# Exploring a nanobody interface with 3-oxoacyl-ACP reductase

Target, 3-oxoacyl-ACP reductase from Paenibacillus: MEDLHGKIALVTGSTSGIGKAAAIELARNGVKVAVHGMNEERGRQVVEEISEFGGDAVFIRQNLSLREAPKQLVERIVDHYGGLDILVNNAALICNKPMEDIQHEDWDSLFEVNVKAPFFLTQKALPWLKRSGEGAVIHVSSINRLVNCSNNLVYDAMKAALNHMSRGLSMDLREANIRVNAIMPGGTATPLLNEWFSMTHRSPKEIEQIYKEARNVATPEQIANVIVMLASSRSSWINGAEIPVDGGYHIGS

Starting nanobody, numbered sequentially along the chain: DVQLVESGGGLVQAGGSLGLSCAASGTTESDTIMGWYRQAPGKQREMVATSFSIGVLDYADSAKGRFTISRDNAKNTVYLQMNSLKPEDTAVYYCNYMFFASDGRLLEYWGQGTQVTVSS

Co-folded model of the target and the binder:
Amino acid sequence: MEDLHGKIALVTGSTSGIGKAAAIELARNGVKVAVHGMNEERGRQVVEEISEFGGDAVFIRQNLSLREAPKQLVERIVDHYGGLDILVNNAALICNKPMEDIQHEDWDSLFEVNVKAPFFLTQKALPWLKRSGEGAVIHVSSINRLVNCSNNLVYDAMKAALNHMSRGLSMDLREANIRVNAIMPGGTATPLLNEWFSMTHRSPKEIEQIYKEARNVATPEQIANVIVMLASSRSSWINGAEIPVDGGYHIGS
Amino acid sequence: DVQLVESGGGLVQAGGSLGLSCAASGTTESDTIMGWYRQAPGKQREMVATSFSIGVLDYADSAKGRFTISRDNAKNTVYLQMNSLKPEDTAVYYCNYMFFASDGRLLEYWGQGTQVTVSS
């Protein structure tokens, strides 16, 4: 997408999974990408992968559970690239526990990372998103906003909150030419699944068949393609959307 | 610490069926592999069926069409329904549980095994 060339993006939680795929695909489209996460080695590896095809990326380590993290993260991006056009709020924690076992700390940590951090990142990025004239914010939510999974109660609640906040932000930021949208992935292949395919020496054809039989599992790249589309001017008339990216799973299995 | 409790093995006549189950405790991991392996006397341990918490399934050729793996993520439990059993299916069946630790290491746990014997 040629309109993305030279734009600057932050993708939170981009050392693995959907975030990594989004960072790579944005960079393939000429976007300068700030890669974010907690793991220095994985972060450096993502930057190296982008460099190998001539892309432009930097890794920024930051703990989004910290109050000052949104401000510091935006400042470091702007110090390095001079602006910010695209914010992908992808970083999230998962809490898989029965309701009776959930602790206050579980609730607090999920809320801090999954809901508050996206809000304050958007707030701190706002001067730069406004200056862009084509600012875009993408929230990576989940179909768990629509359907619940067992023992995922707090996570599901956080994703519902994230979706509703995304709608509200789209209203509040419309006059600044900032689009705000949420995507709702279903099951998505993880590093563990990819490790399995490597360990068992699966061919691309066998992998394709396994995904086909699963019905409800996407590759990270299939999700990333939607993120790239929402960042581009080709989606200029999409604002305040909550877009399932689950192959239709949420409608009926 | 992760513990795996297997049940459901035993003796069955050829053509019969058995169901195995394995419950994992001491873990709260959300992205996991749980599966079944088997080892017959004098043979190497081989994968039978594998399930992922995200819903992907992977079967050995010898299990396709006869065995069904399923899991209940809420109970951290994996099941193996074995139908149309043959004497060649006689083995010790092991539960396997795998996940990435927070430091990036792939951790792997095994059950004690349950004997399945298929008589002709």
């Amino acid at each position: 997408m040629e309109d993305l060339h030279g734009k600057i993006a932050l993708v939170t939680g981009s050392t693995s999974g959907i975030g990594k795929a989004a960072a790579i695909e944005l960079a393939r489209n000429g976007v300068k990408v700030a890669v974010h996460g907690m793991n220095e080695e994985r972060g450096r590896q993502v930057v190296e992968e982008i460099s190998e095809f001539g892309g432009d990326a930097v890794f920024i380590r930051q703990n989004l559970s910290l109050r000052e993290a949104p401000k510091q993260l935006v400042e470091r991006i702007v110090d390095h690239y001079g602006g910010l056009d695209i914010l992908v709020n992808n970083a999230a924690l998962i809490c898989n526990k029965p309701m009776e076992d959930i602790q206050h700390e579980d609730w607090d940590s999920l809320f801090e990372v999954n809901v508050k951090a996206p809000f304050f990142l958007t707030q701190k990025a706002l001067p730069w998103l406004k200056r862009s004239g084509e600012g875009a914010v993408i929230h990576v939510s989940s179909i768990n906003r629509l359907v619940n999974c067992s023992n995922n109660l707090v996570y599901d609640a956080m994703k519902a909150a994230l979706n509703h906040m995304s709608r509200g932000l789209s209203m509040d930021l419309r006059e600044a030419n900032i689009r705000v949208n949420a995507i709702m992935p279903g099951g998505t292949a993880t590093p563990l699944l990819n490790e399995w395919f490597s360990m068992t020496h699966r061919s691309p054809k066998e992998i394709e068949q396994i995904y086909k039989e699963a019905r409800n599992v996407a590759t990270p790249e299939q999700i990333a393609n939607v993120i790239v589309m929402l960042a581009s001017s080709r989606s200029s008339w999409i604002n305040g959307a909550e877009i399932p990216v689950d192959g239709g799973y949420h409608i009926g299995s | 610490d992760v513990q795996l409790v297997e049940s459901g093995g035993g003796l069955v006549q050829a053509g019969g069926s058995l169901g195995l189950s394995c419950a994992a405790s001491g873990t709260t991991e959300s992205d996991t592999i749980m599966g079944w392996y088997r080892q017959a006397p004098g043979k190497q341990r081989e994968m039978v069926a594998t399930s992922f918490s995200i819903g992907v399934l992977d079967y050995a050729d010898s299990a396709k069409g006869r065995f069904t793996i399923s899991r209940d993520n809420a109970k951290n439990t994996v099941y193996l329904q074995m139908n149309s059993l043959k004497p060649e299916d006689t083995a010790v069946y092991y539960c396997n549980y795998m996940f990435f630790a927070s430091d990036g290491r792939l951790l792997e746990y095994w059950g004690q095994g349950t004997q399945v014997t298929v008589s002709s």

All structures and binding effects here are computed predictions, and none has been checked by experiment.

## Round 1: T32N, F99V, L107K

Binder Thr32 (CDR1) and Phe99 (CDR3) graze target Leu192, while binder Leu107 (CDR3) has no steady partner. What happens when all three change?

Result: The variant ranks worse than the start. It cannot be placed reliably on the target, so contacts offer no explanation.

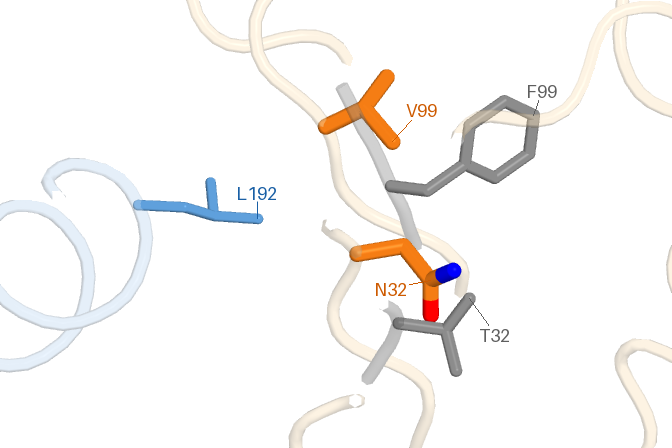
T32N and F99V beside target Leu192, with old side chains gray, new ones orange and target residues blue. Only one of the repeated predictions is pictured each time, with dashes for its possible hydrogen bonds; the text counts only contacts that most of the models share.

## Round 2: I33E, F52L, V56A

Binder Ile33 (CDR1), Phe52 and Val56 (both CDR2) together cover target Leu192, Leu193, Trp196 and Val217. How do an acid and two smaller side chains fare?

Result: A large predicted loss, with no dependable binding geometry. Adding charge while removing bulk probably suits this hydrophobic patch poorly.

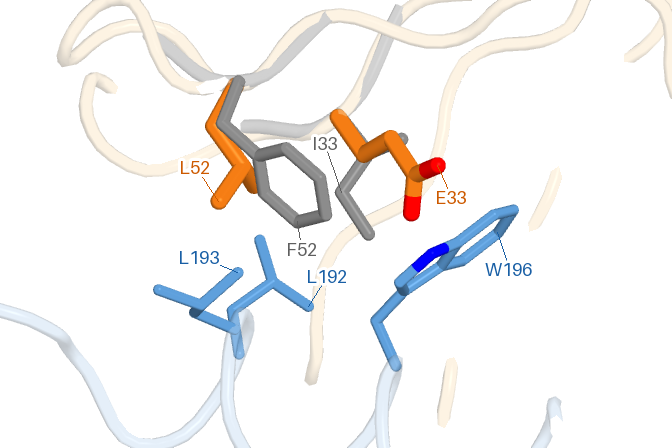
F52L and I33E overlaid on the earlier pose, near target Leu192, Leu193 and Trp196.

## Round 3: G55Y, L57D, F99N

In the binder's CDR2, Gly55 has no consistent contact and Leu57 brushes target Ile210. What if both change along with binder Phe99, which skims target Leu192?

Result: The predicted effect is strongly negative, and the placement is uncertain. Losing a flexible glycine and two hydrophobic side chains may disturb the loops.

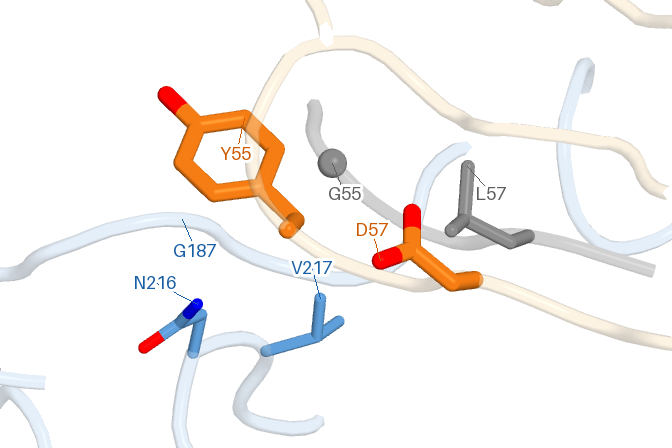
G55Y and L57D with target Gly187, Asn216 and Val217.

## Round 4: T32N, I54N

Binder Thr32 lightly touches target Leu192, and binder Ile54 (CDR2) rests against target Thr190. What does asparagine do at both positions?

Result: This pair ranks worse. No clear pose emerges, though a polar amide may be a poor substitute for isoleucine's packing.

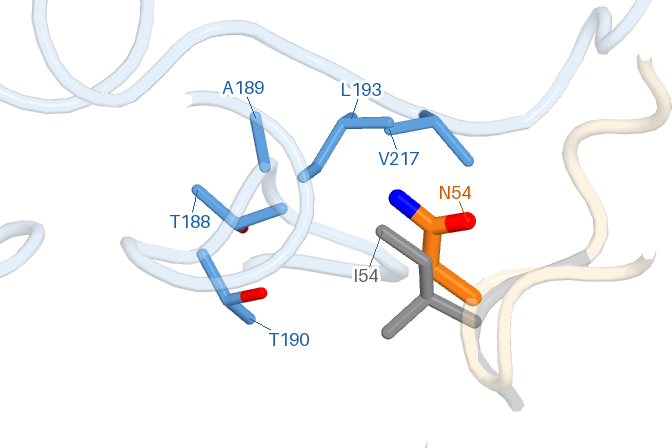
I54N overlaid on the earlier pose, near target Thr190, Leu193 and Val217.

## Round 5: T28D, V56I, E108Q

Binder Thr28 (CDR1) grazes target Asn96, binder Val56 meets target Leu193 and Val217, and binder Glu108 (CDR3) lacks a regular contact. How does replacing them turn out?

Result: The variant ranks far worse. Without a trustworthy pose, the loss cannot be traced to any one replacement.

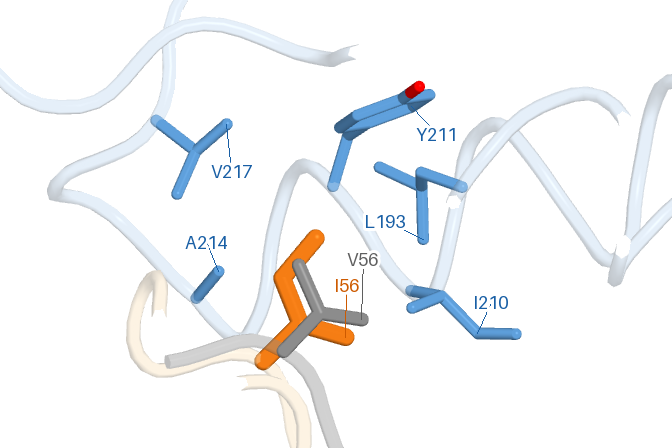
V56I among target Leu193, Ile210, Tyr211, Ala214 and Val217.

## Round 6: S30L, F52L, I54V

Binder Ser30 (CDR1) skims target Ile94 and Asn96. Binder Phe52 lies against target Leu193 and Trp196, and binder Ile54 against target Thr190. What if the first grows and the others shrink?

Result: A predicted loss, with the pose unresolved. Both variants carrying F52L lose ground, hinting that the aromatic ring matters, though neither isolates it.

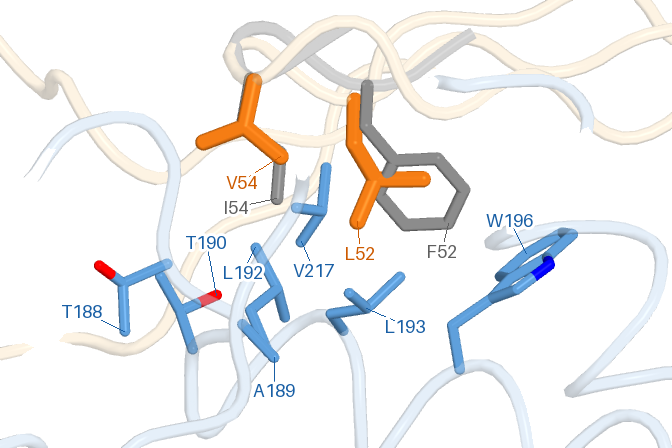
F52L and I54V near target Thr190, Leu193 and Trp196.

## Round 7: S30R, D58Y

Binder Asp58 (CDR2) forms a hydrogen bond with target Trp196 and a salt bridge with target Arg202. What follows from tyrosine here, plus arginine for binder Ser30 beside target Ile94 and Asn96?

Result: The predicted loss is large. The model settles on no convincing arrangement, but tyrosine cannot keep the salt bridge, which is a plausible cost.

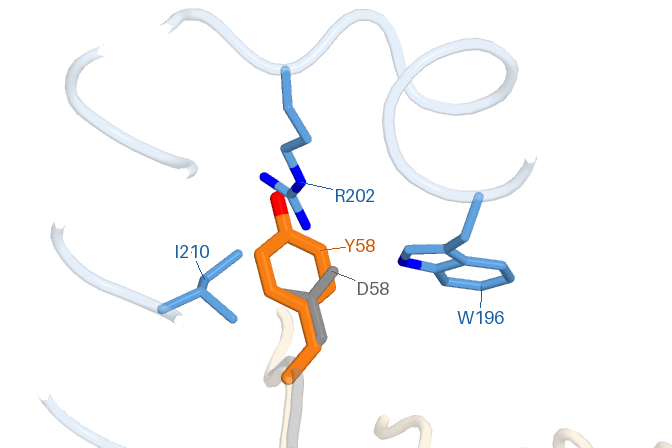
D58Y overlaid on the earlier pose, with target Trp196, Arg202 and Ile210.

## Round 8: D31Q, I54L

Binder Asp31 (CDR1) hydrogen-bonds to target Thr190 and touches Leu192; binder Ile54 leans on the same threonine. How do a longer, neutral side chain and a differently branched one compare?

Result: They rank far worse and leave the geometry in doubt. The surface around target Thr190 may demand a close fit.

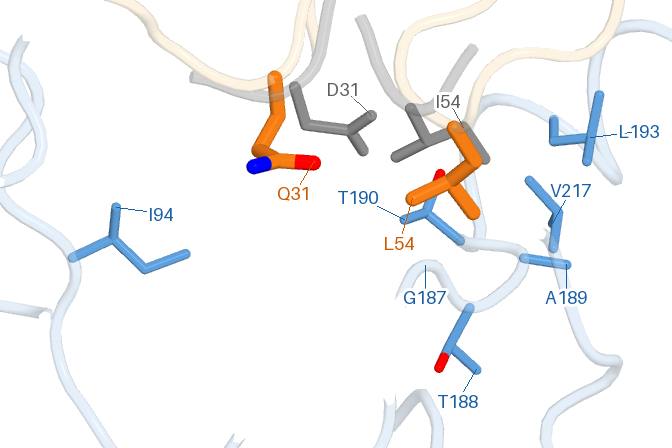
I54L and D31Q overlaid on the earlier pose, near target Ile94, Thr190 and Val217.

## Round 9: T32A, L57Q, D58R

Binder Thr32 and Leu57 just reach target Leu192 and Ile210, respectively, while binder Asp58 bonds with target Trp196 and Arg202. What comes of replacing all three?

Result: The predicted effect is sharply negative, with no reliable pose. The new arginine could repel target Arg202, although the other replacements may contribute.

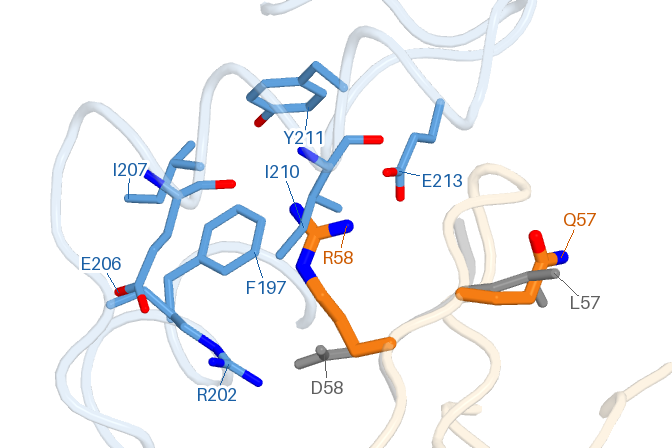
D58R and L57Q overlaid on the earlier pose, near target Arg202, Glu206 and Ile210.

## Round 10: T28D, I54T, L106V

Binder Thr28 brushes target Asn96, while binder Ile54 and Leu106 (CDR3) sit against target Thr190 and Met199, respectively. What do an added acid and two smaller side chains bring?

Result: A large predicted loss, so the start remains the best design so far. The new contacts are uncertain; reduced hydrophobic packing or the extra charge might be responsible.

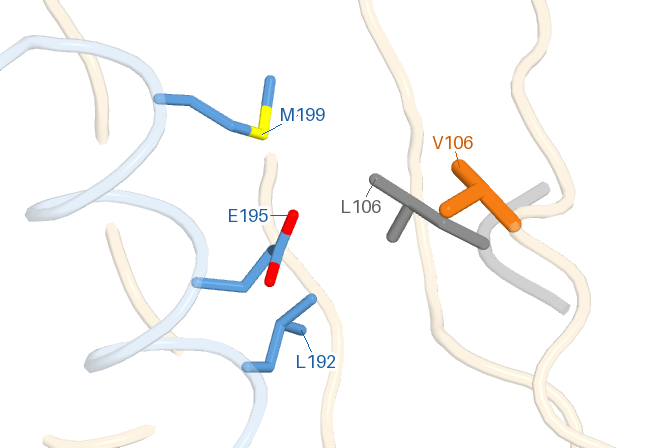
L106V overlaid on the earlier pose, with target Leu192, Glu195 and Met199.

## Round 11: I33S, V56I

Binder Ile33 contacts target Leu192 and Trp196, and binder Val56 contacts target Leu193 and Val217. What if one shrinks while the other grows?

Result: The variant ranks better, and both replacements carry forward. Binder Ile56 keeps valine's partners and adds target Ile210 and Tyr211, whereas binder Ser33 only grazes target Leu192. Binder Phe52 and Ile54 pick up target Leu192 and Leu193, respectively, and binder Met98 loses target Met199.

Fuller hydrophobic packing by Ile56 may help. However, V56I also appears in round 5's large loss, so the accompanying replacements matter.

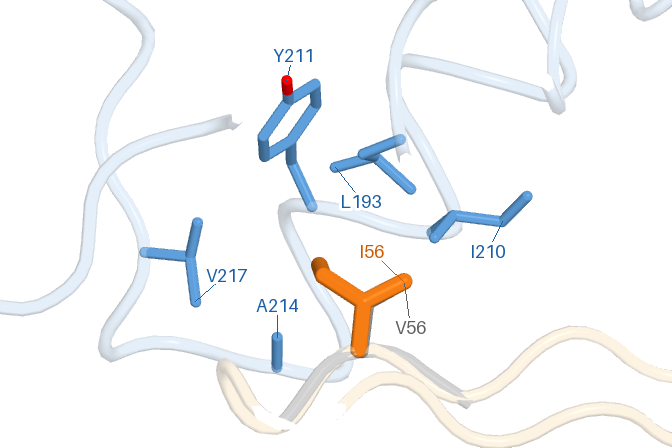
V56I with target Leu193, Ile210, Tyr211, Ala214 and Val217.

## Round 12: E29N, F100H

Binder Glu29 (CDR1) has no lasting contact, and binder Phe100 (CDR3) lies across target Pro191, Leu192 and Glu195. How do an amide and a more polar ring perform?

Result: The ranking is essentially unchanged, and neither replacement is kept. Binder Asn29 brushes target Asn96, while binder His100 retains the ring's contacts and hydrogen-bonds to target Glu195. That bond may merely repay the cost of burying a polar group.

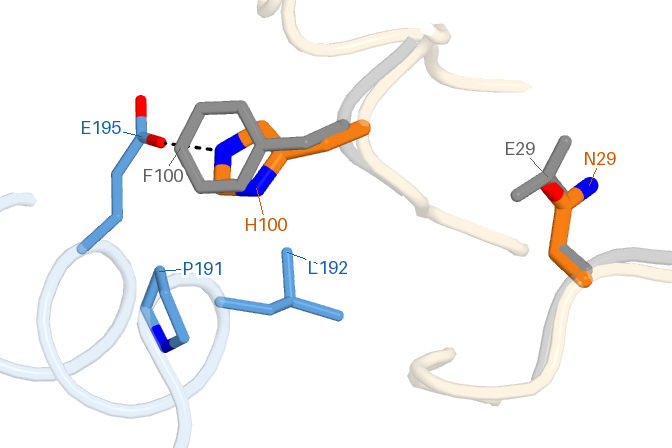
F100H and E29N, shown with target Pro191, Leu192 and Glu195.

## Round 13: T28N, F99I, S102Y

Binder Thr28 and Phe99 make glancing contact with target Asn96 and Leu192, respectively, and binder Ser102 (CDR3) has no stable partner. What do these replacements change?

Result: A predicted gain makes this the best design so far. Binder Tyr102 settles against target Ala92 and Leu93, binder Asn28 meets target Lys97, and binder Ile99 makes no steady contact.

Elsewhere, binder Ser30 leaves target Asn96 for a closer fit on Ile94, binder Asp31 hydrogen-bonds to the backbone of target Leu192, and binder Ile56 reaches target Ala214. Binder Ile54 and Leu106 give up target Leu193 and Met199, respectively. A wider footprint plausibly explains the gain, though no replacement is tested alone.

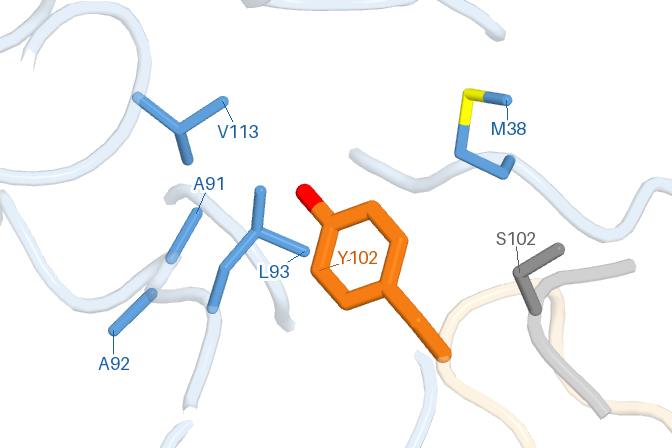
S102Y near target Met38, Ala92 and Leu93, with the old binder overlaid on the new pose.

## Round 14: I54N, D58Q, F100M

Binder Ile54 now touches target Gly187 and Val217, binder Asp58 bonds with target Trp196 and Arg202, and binder Phe100 spans target Ser16, Arg42, Pro191, Leu192 and Glu195. How do two amides and a methionine fare?

Result: They rank far worse than the best design so far and are dropped. Binder Asn54 hydrogen-bonds to the backbone of target Thr188 and touches Thr190. Binder Gln58 rests on target Trp196 and Ile210, with a hydrogen bond to Arg202 in place of the salt bridge. Binder Met100 misses target Ser16 and Arg42, while binder Thr50 and Phe52 lose target Trp196 and Leu192, respectively. The new bonds probably cannot offset the lost charge pairing and packing.

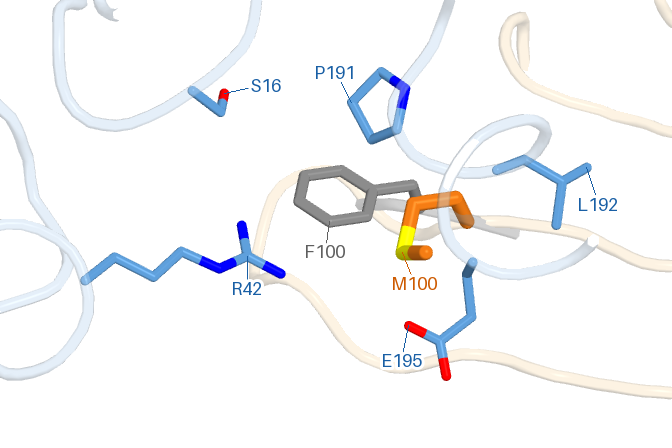
F100M with target Ser16, Arg42, Pro191, Leu192 and Glu195.

## The final design: T28N, I33S, V56I, F99I, S102Y

The round 13 design is the best overall. It ranks far better than the start, with moderate confidence in its predicted interface.

Final sequence: DVQLVESGGGLVQAGGSLGLSCAASGTNESDTSMGWYRQAPGKQREMVATSFSIGILDYADSAKGRFTISRDNAKNTVYLQMNSLKPEDTAVYYCNYMIFAYDGRLLEYWGQGTQVTVSS

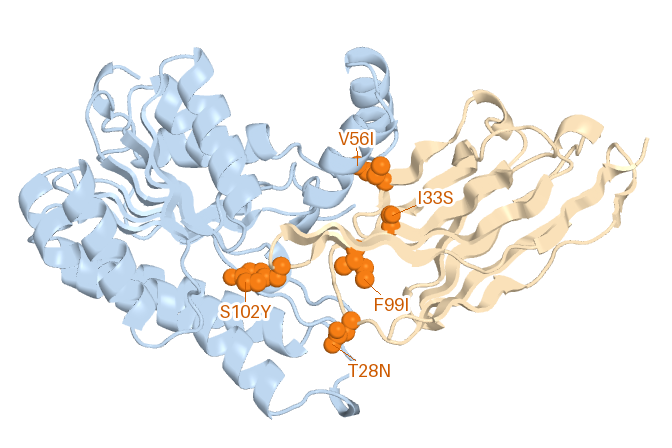
The final complex, with the target pale blue, the binder pale orange and side chains that differ from the start as orange spheres.

## What does this target want from a binder?

The predictions favor hydrophobic cover over target Leu192, Leu193, Trp196, Ile210 and Val217, supplied by an aromatic ring at binder position 52, isoleucines at 54 and 56, and methionines at 47 and 98. They also favor aspartates at binder positions 31 and 58, bonding to target Thr190 and Arg202, respectively.

In CDR3, phenylalanine or histidine at 100 suits target Pro191 and Glu195. Binder Tyr102 and Asn28 extend the modelled interface along the target loop from Ala92 to Lys97.

The predictions disfavor combinations that remove the binder's negative charge at 58, shrink Phe52, replace Asp31 or Ile54, or put an acid at 28 or 33. Because every round combines replacements, these single-position preferences remain inferences.